A binder for this site on the UspA-like universal stress protein from Halobacteria has to cover exposed hydrophobic side chains on a largely helical surface while accommodating the charged groups, mostly acidic, scattered among them. All structures here were predicted, and each effect rests on a model's rating of the interface, not on measurement.

Target sequence: MNRGLVAVSDTDRHRELLRSAGEFAAGADAELILFSTLSYDEYEDGKDAMKGFEQIEGTDYGIDTFRNQLEQRIESLANQVLDDLDVEYRIVPRIVDDRSEADEILDAAEETESDHIFIVGQKRSPTGKALFGDVAQSVILGFDGRVTVDLE

The first reference was a 63-residue minibinder with two helices: MEKLKEKDFKSKEEYYKELLKTAKKLEKDFKKDPAKVRQNPYNQEIFYNLLDLFIERRLAKAQ

Modelled complex:
Amino acid sequence: MNRGLVAVSDTDRHRELLRSAGEFAAGADAELILFSTLSYDEYEDGKDAMKGFEQIEGTDYGIDTFRNQLEQRIESLANQVLDDLDVEYRIVPRIVDDRSEADEILDAAEETESDHIFIVGQKRSPTGKALFGDVAQSVILGFDGRVTVDLE
Amino acid sequence: MEKLKEKDFKSKEEYYKELLKTAKKLEKDFKKDPAKVRQNPYNQEIFYNLLDLFIERRLAKAQ
């Protein structure tokens, strides 16, 4: 592994995955890409909830404000989880529109030239939906490289 | 307007809901008396606390 991409969120399972990816990257002398998204609909909901402050301040709080805050939250999470590891990482916060999470992960891995993807998946019944969850299955099938799936 | 501190609430969710109510109240009050609302020294802090919690809640929903 030369560069691993981690789909980052703030749950116990995602923290455990980020820790494992950090340990693997430190052992491989590799870089991590900490990838996280906010949908355009989520951004619009947040902007609507806070529009009173735009009126008070006379300022339009746009996508850059939300993207920067997403980056700051991922940095805080990385400091908590990776603090004692000697691992280099780069945060890629993204606001995305009308795209599947799997497509965004695959695109980010290609754009960053990552050769390993780390994701959380789900156990499923044999008669249910896709194995490991829809996102994990789509990433496994679409990625030309290694995929680590942490199942919850 | 009083400063809202997270430690005074039972959960981050209740704190977030109270910040949302505060934002709505400020919007109403601004329409009535803009100068009085702009004198509040905590407006920017309330905004960034609300934004921070909004992002935090989004990240936690991946459970």
């Amino acid at each position: 592994m030369n560069r691993g991409l981690v789909a980052v969120s703030d749950t116990d399972r995602h923290r455990e995955l980020l820790r494992s990816a950090g340990e693997f990257a430190a052992g491989a002398d590799a870089e991590l890409i900490l990838f996280s998204t906010l949908s355009y609909d989520e951004y619009e909901d947040g902007k609507d909830a806070m529009k009173g402050f735009e009126q008070i301040e006379g300022t339009d709080y746009g996508i850059d404000t939300f993207r920067n805050q997403l980056e700051q939250r991922i940095e805080s999470l990385a400091n908590q989880v990776l603090d004692d590891l000697d691992v280099e990482y780069r945060i890629v916060p993204r606001i995305v529109d009308d795209r599947s999470e799997a497509d965004e992960i695959l695109d980010a891995a290609e754009e960053t030239e990552s050769d390993h993807i780390f994701i959380v998946g789900q156990k499923r019944s044999p008669t249910g939906k896709a194995l490991f969850g829809d996102v994990a299955q789509s990433v496994i099938l679409g990625f030309d490289g290694r995929v680590t799936v942490d199942l919850e | 307007m009083e400063k809202l501190k997270e430690k005074d609430f039972k959960s981050k969710e209740e704190y977030y809901k109270e910040l949302l109510k505060t934002a709505k109240k400020l919007e109403k009050d601004f329409k009535k008396d803009p100068a009085k609302v702009r004198q509040n020294p905590y407006n920017q802090e309330i905004f960034y606390n609300l934004l921070d919690l909004f992002i935090e809640r989004r990240l936690a929903k991946a459970q």

Each step altered the reference, meaning the best design so far. The first combined L20->A and R38->K. Binder L20 grazed target A49, and R38, in the connecting loop, hydrogen-bonded to the backbone of target I56. The pair was expected to reduce affinity. A20 had no steady contact and K38 only brushed I56, so either loss could have been responsible.

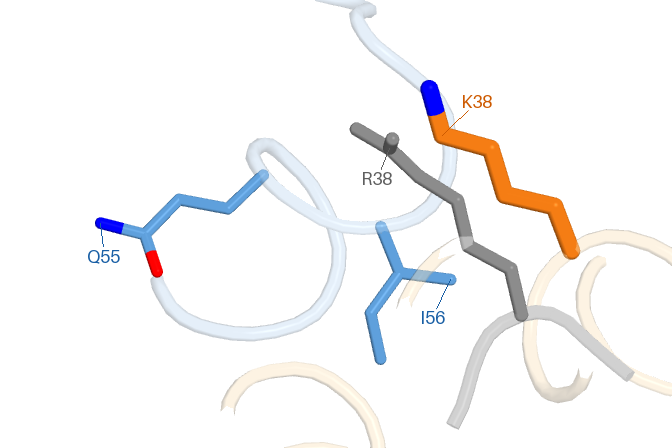
R38->K beside target Q55 and I56, with the old side chain gray, the new one orange and target residues blue. In every panel, a dashed line is a polar contact in that particular model; the text follows the consensus of the predictions, so the two can differ.

Step 2, R58->Q, replaced an arginine that hydrogen-bonded to target T37, lay against L38 and formed a salt bridge with E42. Predicted affinity hardly moved. Q58 still met L38 and E42 without those bonds, while binder F54 gained target D45 and binder I55 gained L38, perhaps in compensation.

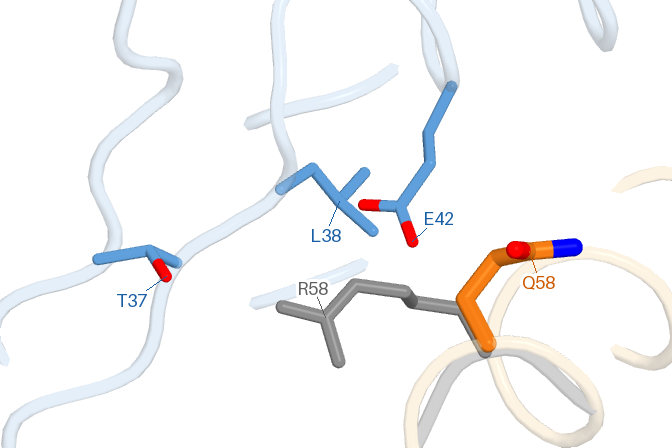
R58->Q with target T37, L38 and E42.

Step 3 paired L50->K with L59->I. Binder L50 rested on target M50; L59 contacted target L70 and I74 and shared a backbone hydrogen bond with D10. A large reduction in affinity was expected, and the binder could no longer be placed with confidence. A charge against methionine or a β-branched residue at 59 might each have spoiled the fit.

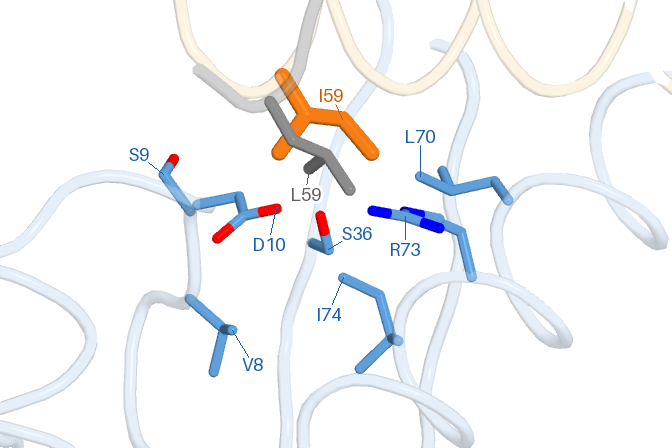
L59->I among target D10, L70, R73 and I74.

In step 4, Y42->F changed a residue with no stable target partner, and R58->K changed the arginine at target T37, L38 and E42. Affinity was expected to stay level. K58 kept its packing against L38 and E42 but not the hydrogen bonds or salt bridge, again suggesting that these added little.

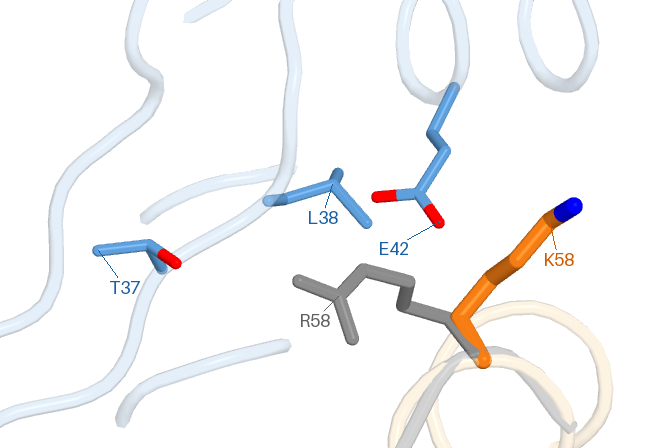
R58->K with target T37, L38 and E42.

Step 5 repeated R58->K at that same patch, alongside E2->K, away from the interface. Expected affinity was essentially unchanged. K58 behaved as before, and K2 found no partner, which probably explains why reversing its charge was tolerated.

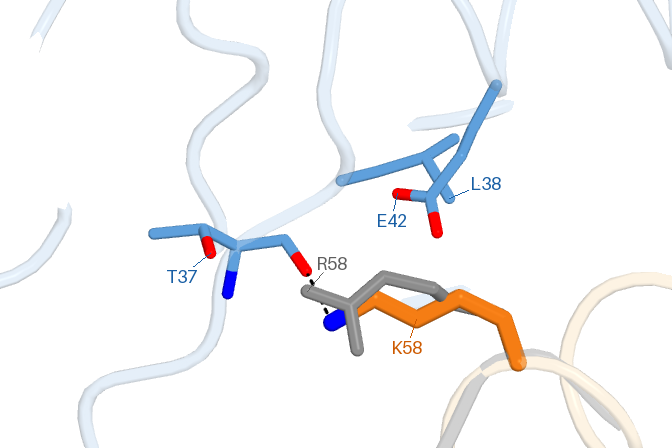
R58->K beside target T37, L38 and E42.

Step 6, F30->Y, added a hydroxyl to a ring lying on target Q55 and I56. The swap was predicted to be neutral for affinity. Y30 kept both contacts and hydrogen-bonded to the Q55 backbone, a bond that may merely have replaced one to water.

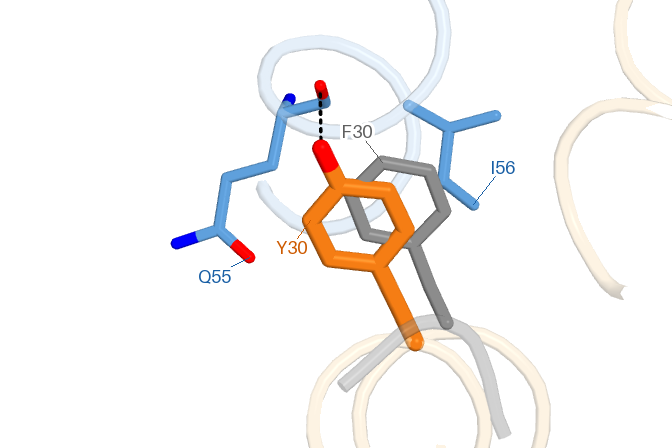
F30->Y against target Q55 and I56.

Step 7 made K61->P near the binder's C-terminus, where the lysine had no lasting target contact. This was expected to reduce affinity. P61 skimmed target T11 and binder A60 settled against D10, gains that do not explain the decline. Proline may have constrained the backbone just beyond L59.

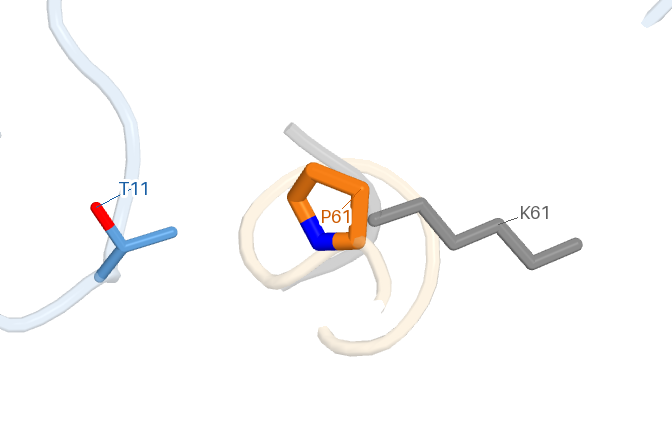
K61->P near target T11.

Step 8 combined D52->H and L59->H. Binder D52 hydrogen-bonded to target Q69 and paired with the charge of R73, while L59 met D10, L70 and I74. Expected affinity fell sharply, and no reliable binding arrangement emerged. Losing the salt bridge and putting a polar ring against aliphatic side chains were both plausible causes.

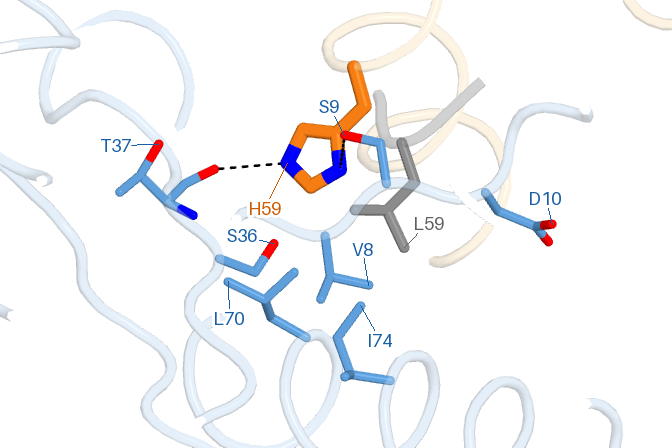
L59->H among target D10, L70 and I74.

In step 9, L20->E replaced the leucine grazing target A49, and F30->A removed the ring covering Q55 and I56. Together they were expected to reduce affinity greatly. The binder's position became uncertain. Alanine may have left I56 poorly covered, or glutamate may have been repelled by the acidic target helix.

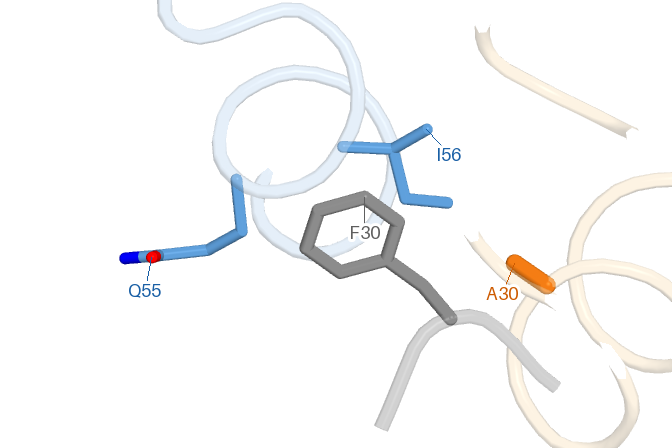
F30->A beside target Q55 and I56.

Step 10, L26->F, enlarged a binder residue touching target F53. No appreciable change in affinity was predicted. F26 reached I56 as well, so there seemed to be room for a ring but little reward. The starting design remained the reference.

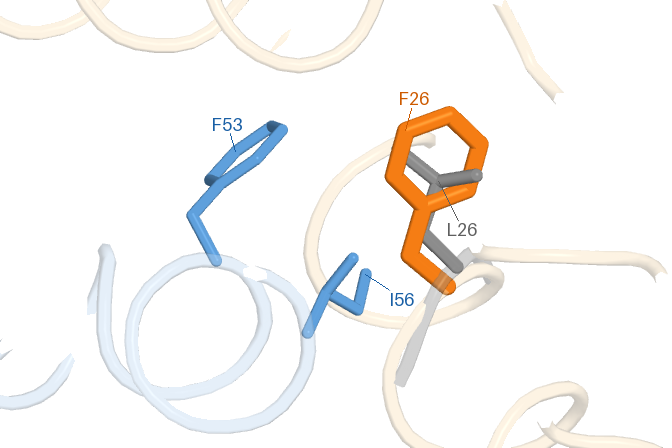
L26->F with target F53 and I56.

Step 11, Y48->Q, replaced a tyrosine in marginal contact with target Y61. The swap was expected to enhance affinity, and this design became the reference. Q48 only brushed target Q69, and binder F47 lost its contact with T65. The contacts offered no clear explanation, though a smaller, flexible polar side chain may have suited this edge better.

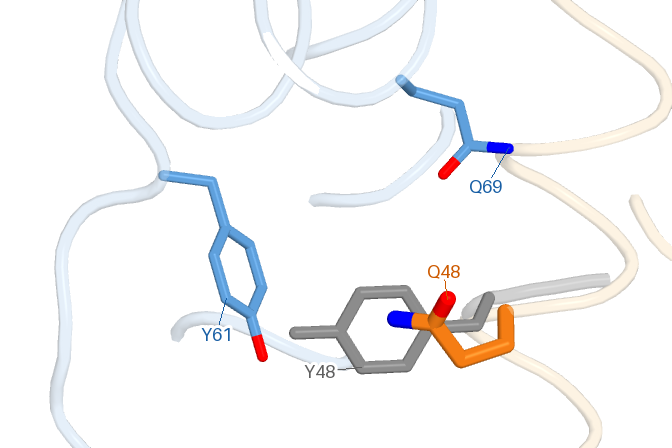
Y48->Q near target Y61 and Q69.

Step 12, E56->D, shortened a binder side chain that both lay against target R73 and formed a salt bridge with it. Predicted affinity held steady. D56 retained only the salt bridge, suggesting that the extra length was dispensable.

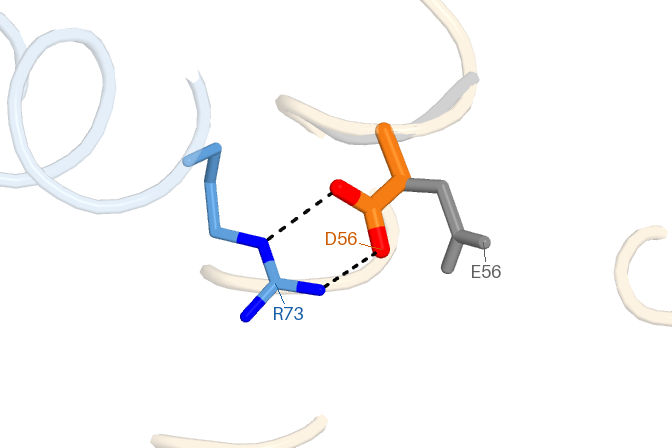
E56->D beside target R73.

Step 13 brought together I46->H, at a contact with target F53, and R58->Q, at the contacts with T37, L38 and E42. Enhanced affinity was expected, and both swaps entered the reference. H46 stayed on F53, Q58 kept only L38, and binder L26 gained target G52 and I56. Since R58->Q had been neutral earlier, a favorable meeting of the histidine and phenylalanine rings was plausible, but I46->H was never tried alone.

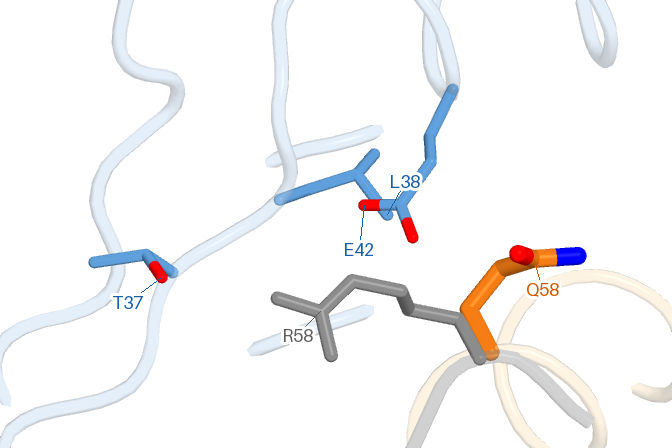
R58->Q near target T37, L38 and E42.

Step 14, A60->Q, lengthened a residue that lightly touched target D10 and T11. It was expected to leave affinity about the same. Q60 lay against D10, but this peripheral contact apparently added little, and the reference kept alanine.

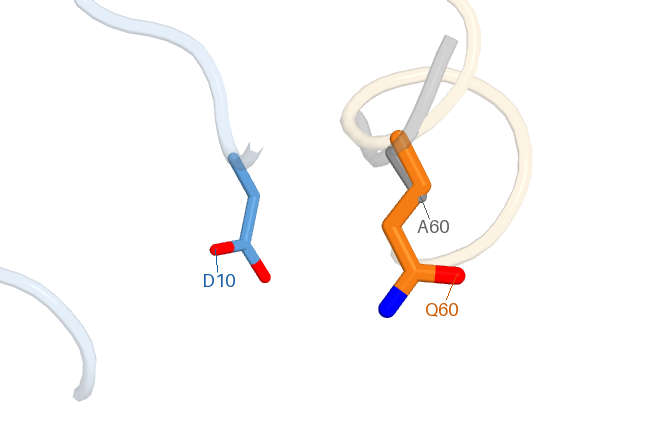
A60->Q beside target D10.

Step 15 returned to L26->F, with the leucine now touching target G52, F53 and I56. Again the predicted effect on affinity was negligible. F26 kept G52 and F53 but lost I56, so the larger side chain seemed to offer no better coverage.

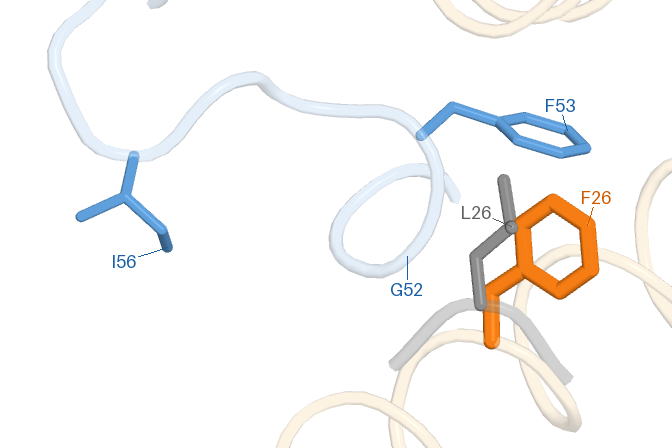
L26->F with target G52, F53 and I56.

Step 16 combined K36->S, at a loop position without a steady partner, and Q58->R, where glutamine touched target L38. Expected affinity was comparable, and the reference stood. R58 recovered its T37 backbone bond and E42 salt bridge, but binder F54 lost E42 and D45, and binder I55 lost L38. Polar bonds may simply have been traded for neighboring packing.

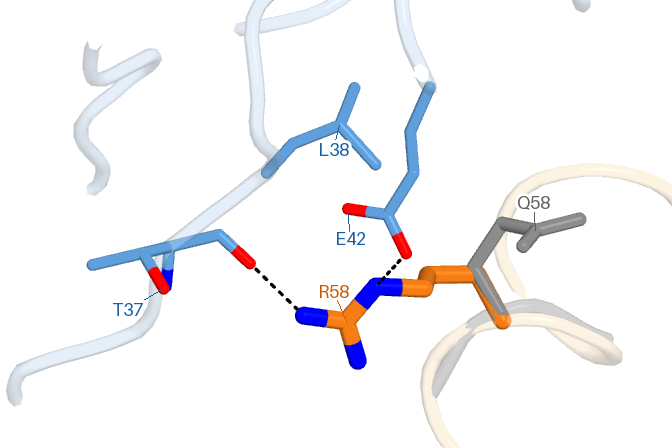
Q58->R with target T37, L38 and E42.

Step 17, F47->L, replaced a ring set against target M50, F53 and Y61. This swap was expected to enhance affinity and was carried forward. L47 kept those partners and added E54 and T59. Elsewhere, binder Q39 bonded to the target I56 backbone and binder L20 closed onto A49, although binder F54 lost M50. The smaller hydrophobic side chain probably let the surfaces settle together more closely.

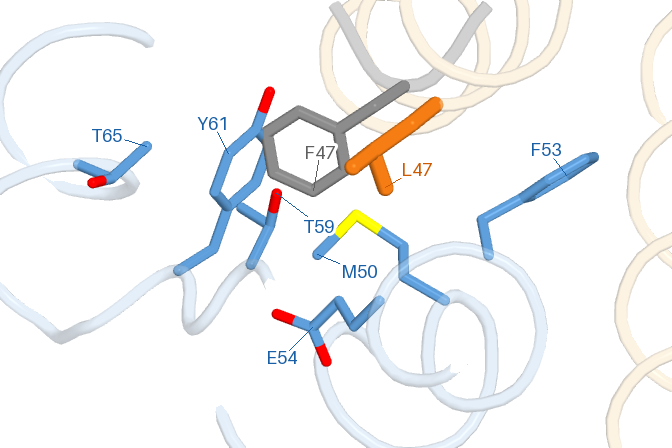
F47->L among target M50, F53, E54, T59, Y61 and T65.

Step 18, E27->M, removed a carboxylate that lay against target K51 in a salt bridge. A steep reduction in affinity was expected. M27 touched D48, K51 and Q55, binder Y16 and L20 met target D45, and binder T22 and A23 left F53. The charge pair may have held the first helix in register over F53.

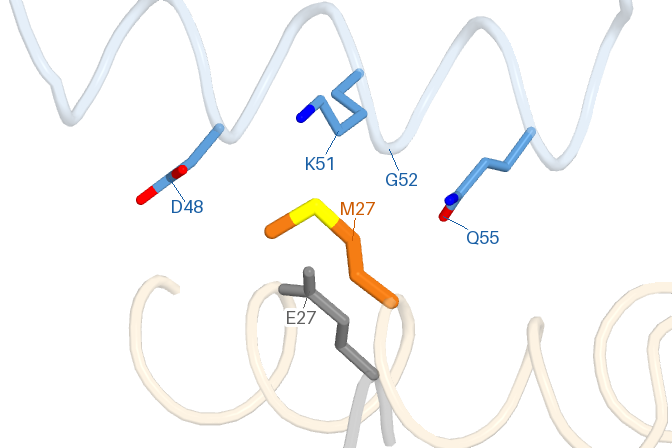
E27->M with target D48, K51, G52 and Q55.

Step 19 paired L47->Y, in the cluster around target M50, F53 and Y61, with E56->Y, at the salt bridge to R73. The swaps were expected to reduce affinity and were not kept. Y47 contacted only M50 and F53, Y56 touched R73 without a charge pair, and binder Q39 lost its backbone bond. Renewed bulk at 47, the missing acid at 56, or both could have accounted for this.

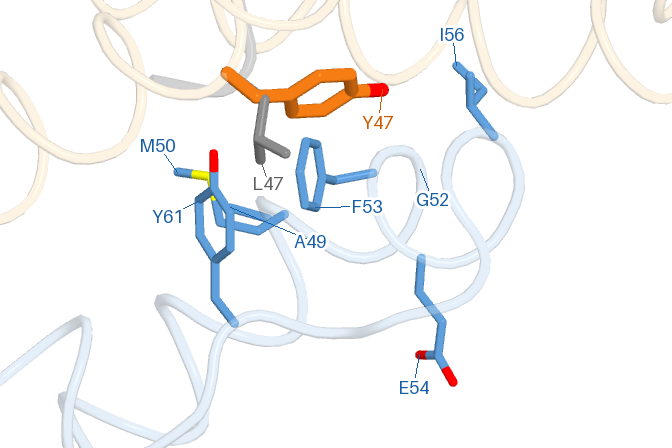
L47->Y among target M50, F53, E54 and Y61.

The best design came from step 17 and carried I46->H, F47->L, Y48->Q and R58->Q. Its interface was confidently modelled, and the swaps together were expected to enhance affinity greatly over the start.

Final sequence: MEKLKEKDFKSKEEYYKELLKTAKKLEKDFKKDPAKVRQNPYNQEHLQNLLDLFIERQLAKAQ

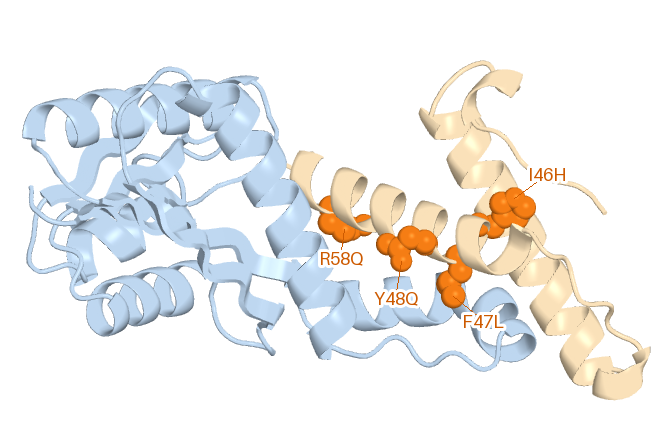
The final complex, with the target pale blue, the binder pale orange and side chains that differ from the start as orange spheres.

For this target, the predictions favored a hydrophobic center bordered by matched charges. Binder A23, L26, F30, L47, L50 and L51 covered the patch formed by target M50, F53, I56 and Y61, while binder F54, I55 and L59 continued along F66, L70 and I74. Leucine was preferred to phenylalanine at 47, and glutamine to tyrosine at 48, where it hydrogen-bonded to target Y61 and Q69 in the final model. Histidine at 46, against F53, was favored as part of a pair of swaps. Acids suited the target's basic residues, most clearly binder E27 opposite K51 and, less certainly, D52 and either acid at 56 opposite R73. Binder position 58 accepted arginine, lysine or glutamine, 26 accepted leucine or phenylalanine, and 30 accepted phenylalanine or tyrosine.

The predictions argued against replacing the acid at binder position 27 with methionine and against proline at 61. Paired swaps also counseled caution over adding charge at 20 or 50, removing the ring at 30, dropping the acids at 52 and 56, or replacing L59.